Biochemist: Which surface does this minibinder cover? Its target is a DUF7716 domain-containing protein from Rubinisphaera italica.

Target: MRLSDVLDVAGEFQWSDALYLPINTAFTLNTPAIVYDPDDVVDDGQETPVFPSENGMVYVLGINTVQEILSNLNQQKPECTADDKLKALNHYVLNDAFICLN

Starting binder: QKELEEKEKKKRYRYFLMFKDKAKRFLKQNNPELYKKLKELIRSGSFSEKFDKFIEILSELSKKEIRKFLSLFENNRKYFSFFIDEIEKRLLQ

Computed backbone of the complex, before any changes:
């Protein structure tokens, strides 16, 4: 699925799932994305589960945090666009803090 | 008393990841030096090793700060009970 799809339906995933995105790429609405249960990982020192790792994907955030990001965004801008959601996600990943809209 | 001795540090990788996500946000706001340690620390190692290092970082916070951090999980306590209980046992007792 695409990152835009994940952001559009984020509330439909299990909050305990995780978001995986490609290594070393700028995130866009068309970025390929995987939402996957990290409990399916064998804990042998790997940070990324075998399935997402085989697709060149790395852990970015838990879905619960993605949901918090979008809830925070909606409180600031109730009719946010897909680009607004992407901007909020990118901001959080870079800063470990919620975006502040002016 | 701890009646959950069977619960190990290797319990659930997904809940540790989520704890870490929120810990980074919390430390960014409240203790930037520990925030840097957390980002640096979690690059490799088993879940058990990562959890122990995570606890070590939190041990540098005051008890008030630790309680403030744990309050972030109040509405989801049943999912994070293992981590909350371990933090309370090790750092608040």
């Amino acid at each position: 699925m695409r990152l835009s799809d994940v952001l559009d339906v984020a509330g439909e995933f299990q909050w305990s799932d995780a978001l995986y995105l490609p290594i070393n790429t700028a995130f866009t609405l068309n970025t390929p994305a995987i939402v996957y249960d990290p409990d399916d990982v064998v804990d042998d020192g790997q940070e990324t589960p075998v399935f997402p790792s085989e697709n060149g994907m790395v852990y970015v955030l838990g879905i619960n945090t993605v949901q918090e990001i979008l809830s925070n965004l909606n409180q600031q801008k109730p009719e946010c666009t897909a680009d607004d959601k992407l901007k909020a996600l990118n901001h959080y990943v870079l800063n470990d803090a919620f975006i502040c809209l002016n | 008393q701890k009646e959950l001795e069977e619960k190990e540090k290797k319990k659930r990788y997904r809940y540790f990841l989520m704890f870490k996500d929120k810990a980074k946000r919390f430390l960014k706001q409240n203790n930037p030096e520990l925030y840097k340690k957390l980002k640096e620390l979690i690059r490799s190692g088993s879940f058990s090793e990562k959890f122990d290092k995570f606890i070590e970082i939190l041990s540098e916070l005051s008890k008030k700060e630790i309680r403030k951090f744990l309050s972030l999980f109040e509405n989801n306590r049943k999912y994070f009970s293992f981590f909350i209980d371990e933090i309370e046992k090790r750092l608040l007792q």

Structural biologist: A stretch rich in acidic loops, with target W15, P38 and Y59 offering nonpolar surface. The binder's second helix makes most of the contacts. All structures and binding changes here are computed, with nothing measured at the bench. Each mutant is compared with the incumbent, the best design so far.

Biochemist: Is a binder with Y13->R and N76->R likely to gain or lose affinity?

Structural biologist: It is predicted to lose a great deal. Binder Y13 rests against target P38 and E47, while N76 has no lasting contact. The mutant cannot be placed reliably, and neither swap can be singled out.

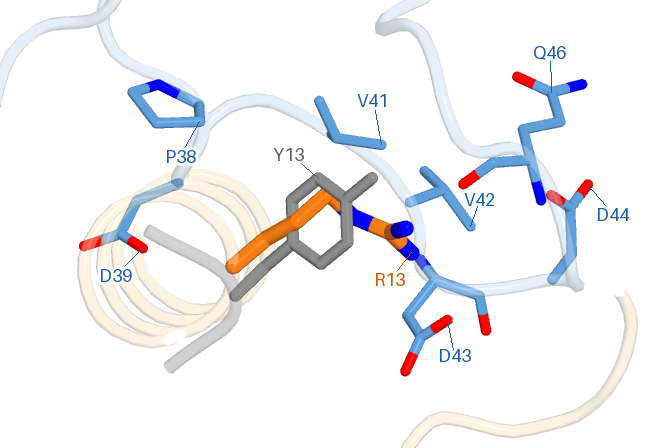
Y13->R overlaid on the earlier pose, with the old side chain gray, the new one orange and target residues, including P38, D39 and D44, blue. In every panel, a dashed line is a polar contact in that particular model; the text goes by what most predictions agree on, which may be fewer bonds.

Biochemist: Is K24->E a favourable swap?

Structural biologist: No, it is modelled as very unfavourable. Binder K24 lies against target D96. No trustworthy arrangement emerges with glutamate, plausibly because the acids repel.

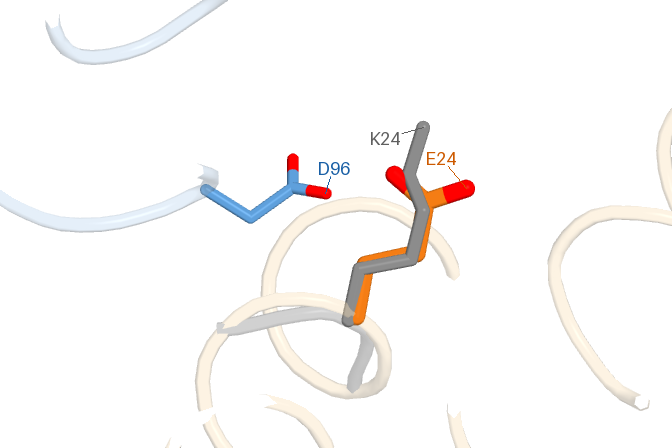
K24->E beside target D96.

Biochemist: True or false: Y15->F with S48->R weakens binding.

Structural biologist: False, predicted binding strengthens, and this becomes the incumbent. Binder Y15 only grazes target W15 and S16, whereas F15, lacking the hydroxyl, settles against both. Position 48 stays off the target, though its neighbour F47 gains a backbone hydrogen bond to target D44, so either swap could contribute.

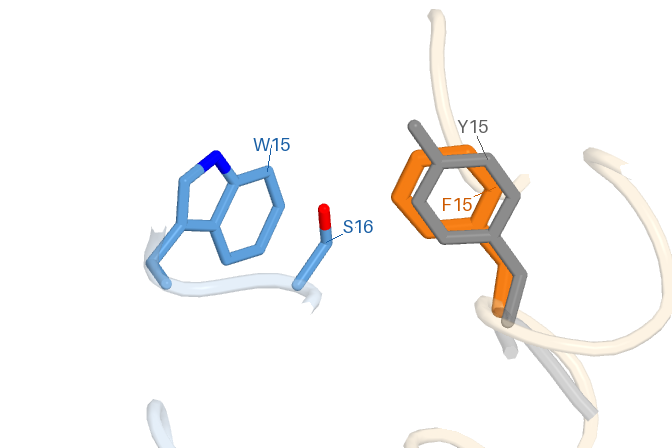
Y15->F beside target W15 and S16.

Biochemist: I only have budget for improvements. Does L17->A qualify?

Structural biologist: It doesn't; computed binding goes down. Binder L17 spans target P38 and Y59, but alanine reaches only Y59. Binder R14 also loses hydrogen bonds, suggesting that leucine helps seat the helix.

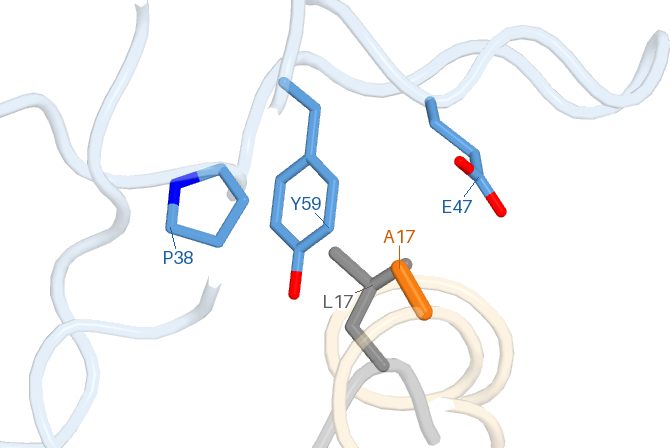
L17->A with target P38, E47 and Y59.

Biochemist: So if I introduce L17->I and K24->L, does binding go down?

Structural biologist: Yes, it is predicted to drop steeply. Binder residue 17 still meets target P38 and Y59, and residue 24 still meets target D96, so the contacts explain little. Losing a positive charge near D96, or putting a beta-branched residue in the helix, might be costly.

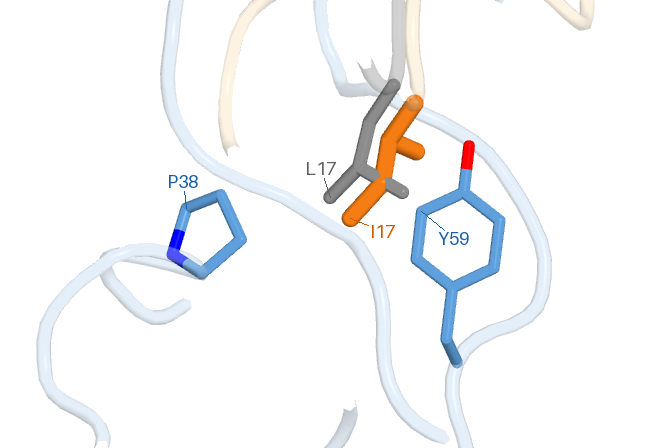
L17->I with target P38 and Y59.

Biochemist: Would R14->N with Y35->R gain or lose affinity?

Structural biologist: A large loss is expected. Binder R14 forms salt bridges with target D17, D37 and D39, and binder Y35 hydrogen-bonds to target D96. The mutant's placement is uncertain. Short, neutral asparagine seems ill suited to that acidic cluster, but both swaps may matter.

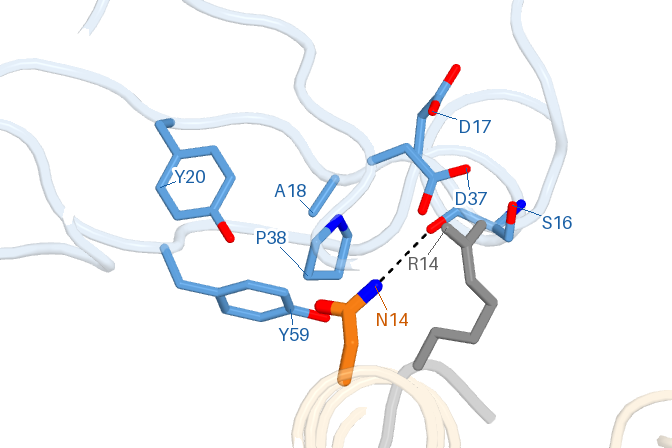
R14->N with target S16, D17, D37 and P38.

Biochemist: Could you say whether D21->E is favourable?

Structural biologist: It is unfavourable in the prediction. Binder D21 hydrogen-bonds to target Y59 and the G62 backbone. Glutamate keeps those bonds and also reaches target L61 and T65, but binder R14, F15 and F47 lose contacts. Perhaps the extra length nudges the binder out of position.

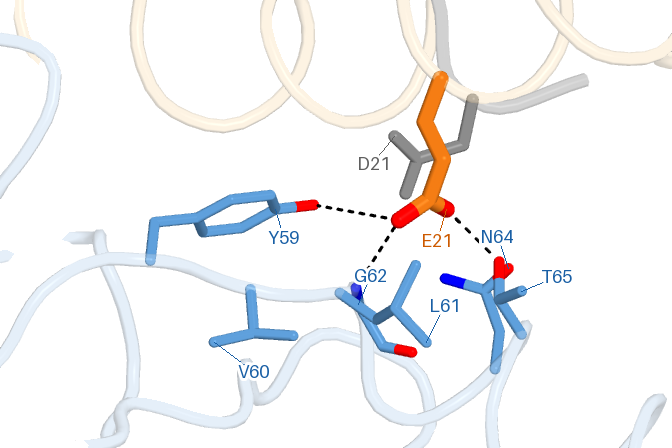
D21->E with target Y59, L61, G62 and T65.

Biochemist: True or false: K22->R with R43->A makes a weaker binder.

Structural biologist: False; modelled binding barely shifts, and the incumbent stays. Binder residue 22 loses its salt bridge to target E68, and residue 43 its glancing contact with target E47. A new bridge from binder K20 to E47 may compensate.

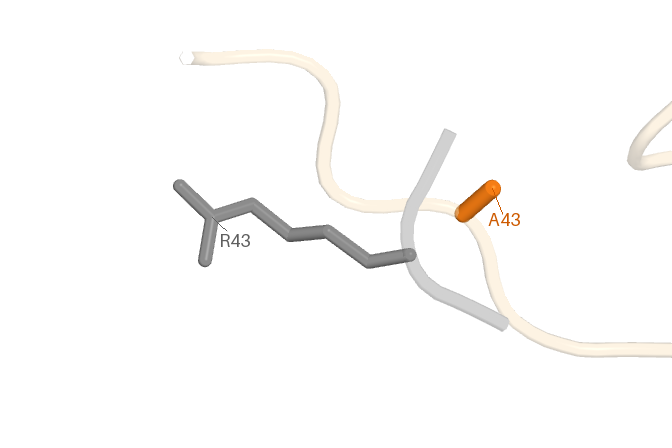
R43->A, with no target residue near enough to draw.

Biochemist: Does D21->K with Y79->V earn a place in my budget?

Structural biologist: No, predicted binding falls sharply. Binder D21 bonds to target Y59 and G62, and binder Y79 leans on target W15. The mutant has no dependable fit. Lysine cannot accept hydrogen bonds as aspartate does, and valine offers less surface, so either could hurt.

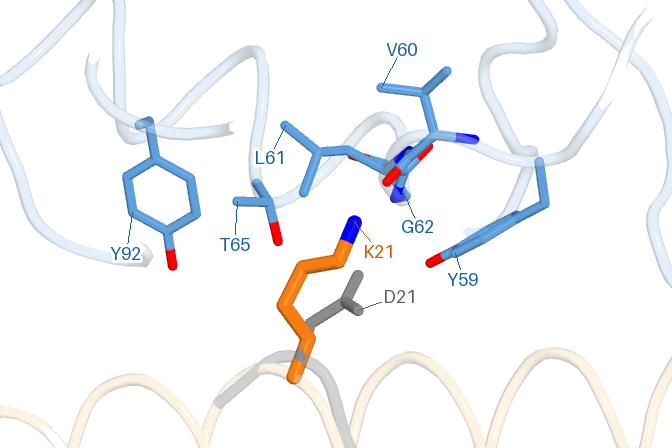
D21->K overlaid on the earlier pose, near target Y59, G62 and T65.

Biochemist: If I introduce K22->E and S46->K, does binding drop?

Structural biologist: Yes, the computed drop is large. Binder K22 pairs with target E68, while binder S46 skims target D44 and G45. The mutant's contacts are unclear. Since the earlier R22 mutant tolerates losing that bridge, repulsion from E68 is a likelier cause, though K46 may contribute.

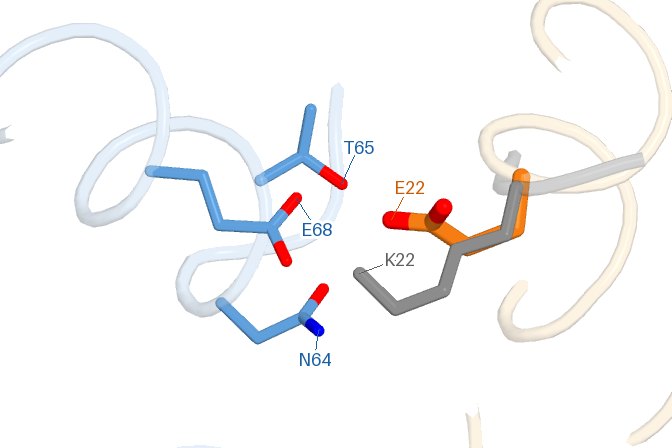
K22->E with target N64, T65 and E68.

Biochemist: How about R12->P with Y13->R: affinity gained or lost?

Structural biologist: Gained, by prediction, making this the incumbent. Binder Y13 has only a light touch by this stage, whereas R13 lies against target D39 and V41 and forms a salt bridge with D44. Binder P12 brushes D39, where R12 has no stable contact. Arginine seems suited to this acidic loop, yet fares badly in the earlier pairing with N76->R, so context probably matters.

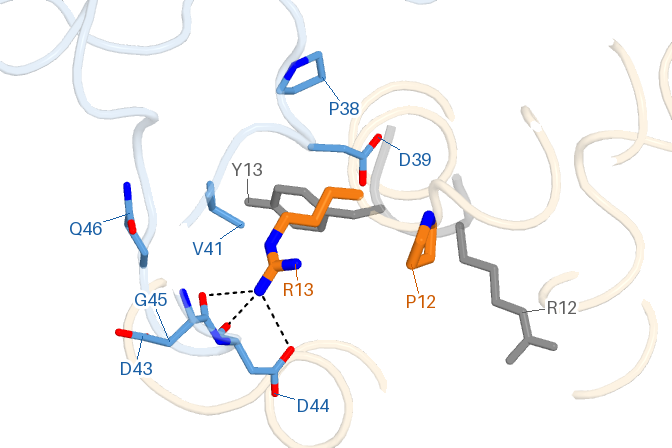
Y13->R and R12->P with target D39, V41 and D44.

Biochemist: Is Y35->H a favourable change?

Structural biologist: Yes, it is modelled as favourable and takes over as incumbent. Histidine keeps tyrosine's hydrogen bond to target D96 without pressing against it. The smaller ring may fit more comfortably, but the contacts don't establish why it helps.

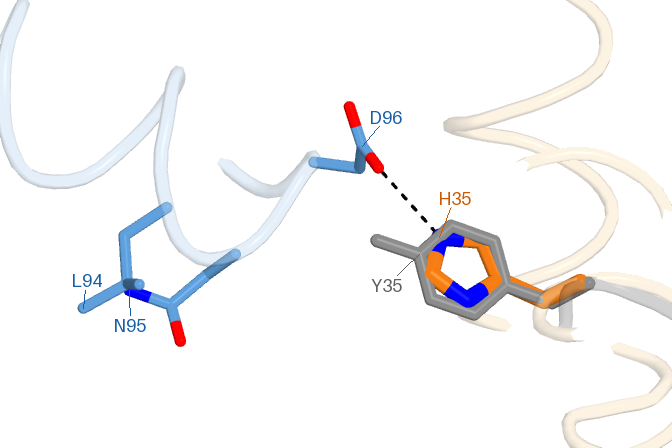
Y35->H with target L94, N95 and D96.

Biochemist: True or false: R14->K with N76->R weakens binding.

Structural biologist: True, it is predicted to weaken. Binder K14 keeps the salt bridge to target D37 but lacks arginine's bridges to D17 and D39 and hydrogen bonds to S16. Binder R76 meets target W15 more fully than asparagine does, apparently without making up the difference.

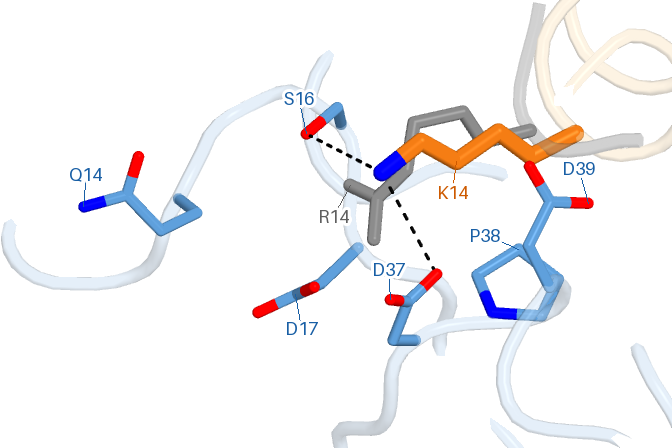
R14->K with target S16, D17, D37 and D39.

Biochemist: Does R14->K alone qualify as an improvement?

Structural biologist: It doesn't; expected binding goes down. Lysine still touches target S16, P38 and D39, but the salt bridges disappear. This isolates the swap, and suggests that arginine's broad guanidinium group engages the clustered acids better than a lone amine.

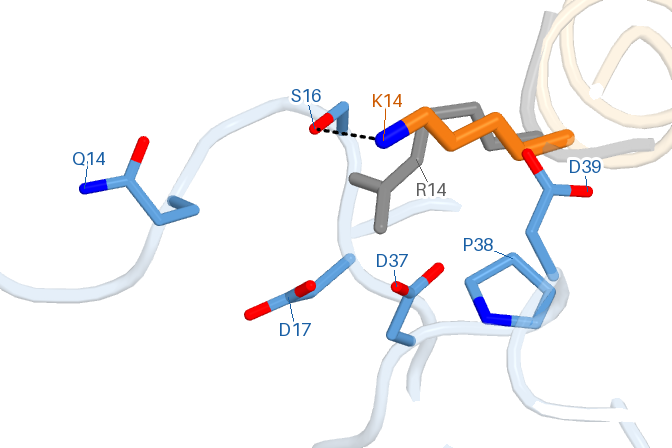
R14->K among target Q14, S16, D17, D37 and D39.

Biochemist: With I55->V and Q93->N, does binding go down?

Structural biologist: No, it holds steady in the prediction, and the incumbent remains. Neither binder position has a persistent target contact before or after.

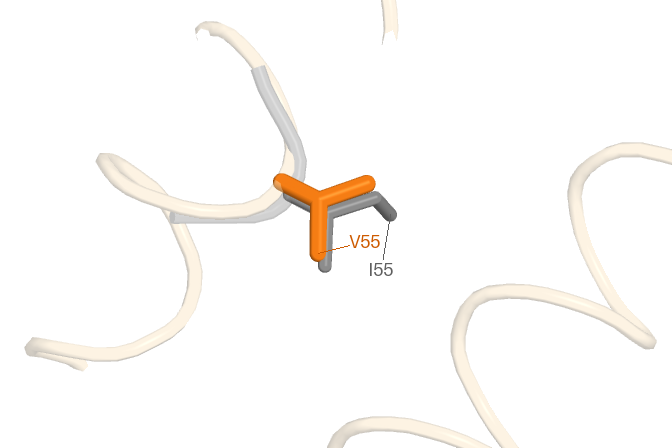
I55->V, with no target residue close enough to show.

Biochemist: Assess R13->Y with F15->M: a gain or a loss?

Structural biologist: A predicted loss of affinity. In the incumbent, R13 hydrogen-bonds to the backbone of target P38, Q46 and E47; tyrosine retains only a bond from its own backbone to target D39. Binder M15 gives up phenylalanine's contact with target W15 and just grazes S16. Both losses could count.

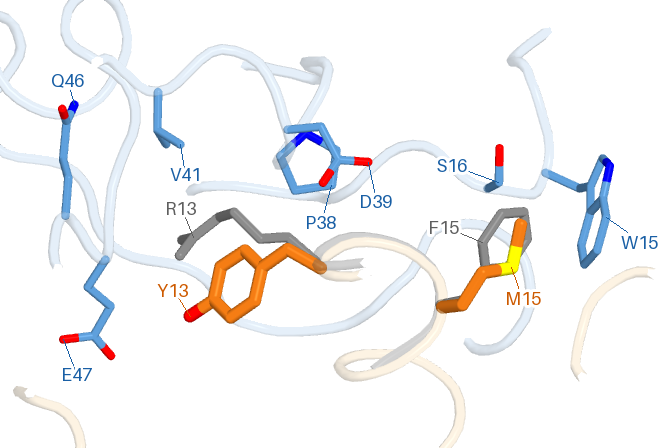
R13->Y and F15->M with target W15, S16, D39 and E47.

Biochemist: Would F15->L with D21->M be favourable?

Structural biologist: No, it is computed to be strongly unfavourable, with no convincing placement. Binder F15 normally sits against target W15, and binder D21 bonds to target Y59 and G62. Methionine is probably a poor substitute for that polar group, though its effect isn't isolated.

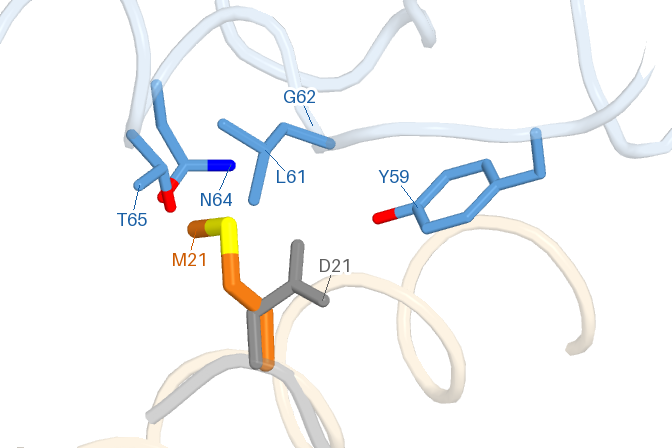
D21->M overlaid on the earlier pose, near target Y59, G62 and N64.

Biochemist: True or false: F15->L with L17->E gives a weaker binder.

Structural biologist: True, far weaker as modelled. Binder L15 preserves the contact with target W15, but binder E17 loses target P38 while keeping Y59. Binder R14 also loses its bridge to target D17. A carboxylate likely suits neither this nonpolar patch nor its acidic surroundings.

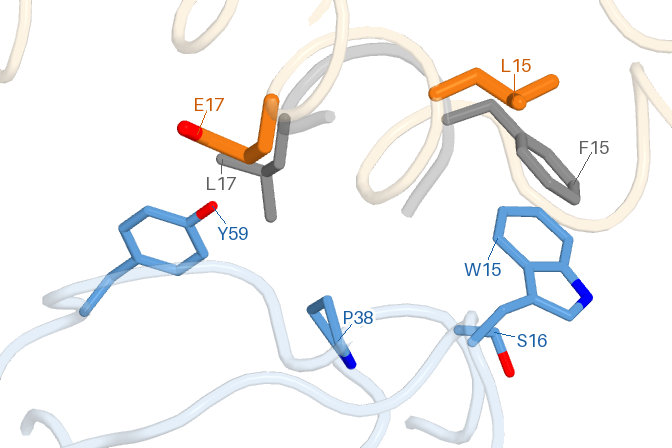
L17->E and F15->L with target W15, S16, P38 and Y59.

Biochemist: Which design comes out best overall?

Structural biologist: The one carrying Y15->F, S48->R, R12->P, Y13->R and Y35->H. It is predicted to bind far better than the start, with a confidently modelled interface.

Final binder: QKELEEKEKKKPRRFFLMFKDKAKRFLKQNNPELHKKLKELIRSGSFREKFDKFIEILSELSKKEIRKFLSLFENNRKYFSFFIDEIEKRLLQ

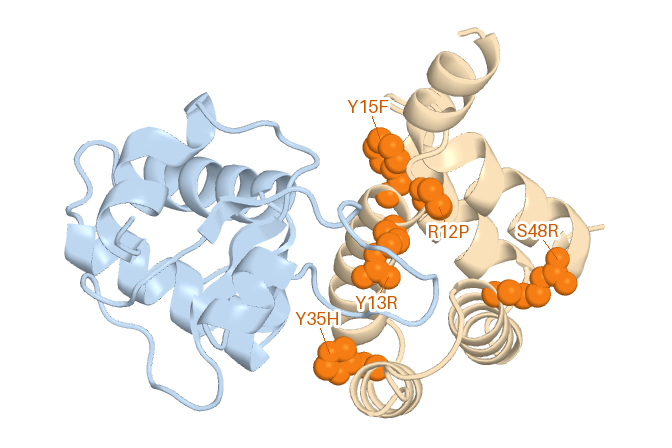
The final complex, with the target pale blue, the binder pale orange and side chains that differ from the start as orange spheres.

Biochemist: What does this target want from a binder?

Structural biologist: The predictions favour a helix that offers positive charge to the acidic loops and nonpolar side chains to the patches between them. Single swaps support binder R14 at the acidic cluster, L17 across target P38 and Y59, a short aspartate at binder position 21, and binder K24 and H35 beside target D96. Binder R13 and F15 look useful too, but their evidence comes from paired swaps. Binder M18, R25 and Y79 also line the interface, without being tested individually.

The predictions disfavour new acids at binder position 24 and probably 17 and 22, shrinking L17 to alanine, and even the conservative swaps R14->K and D21->E. Matching the charge appears to be only part of the task, since side-chain length and shape count as well.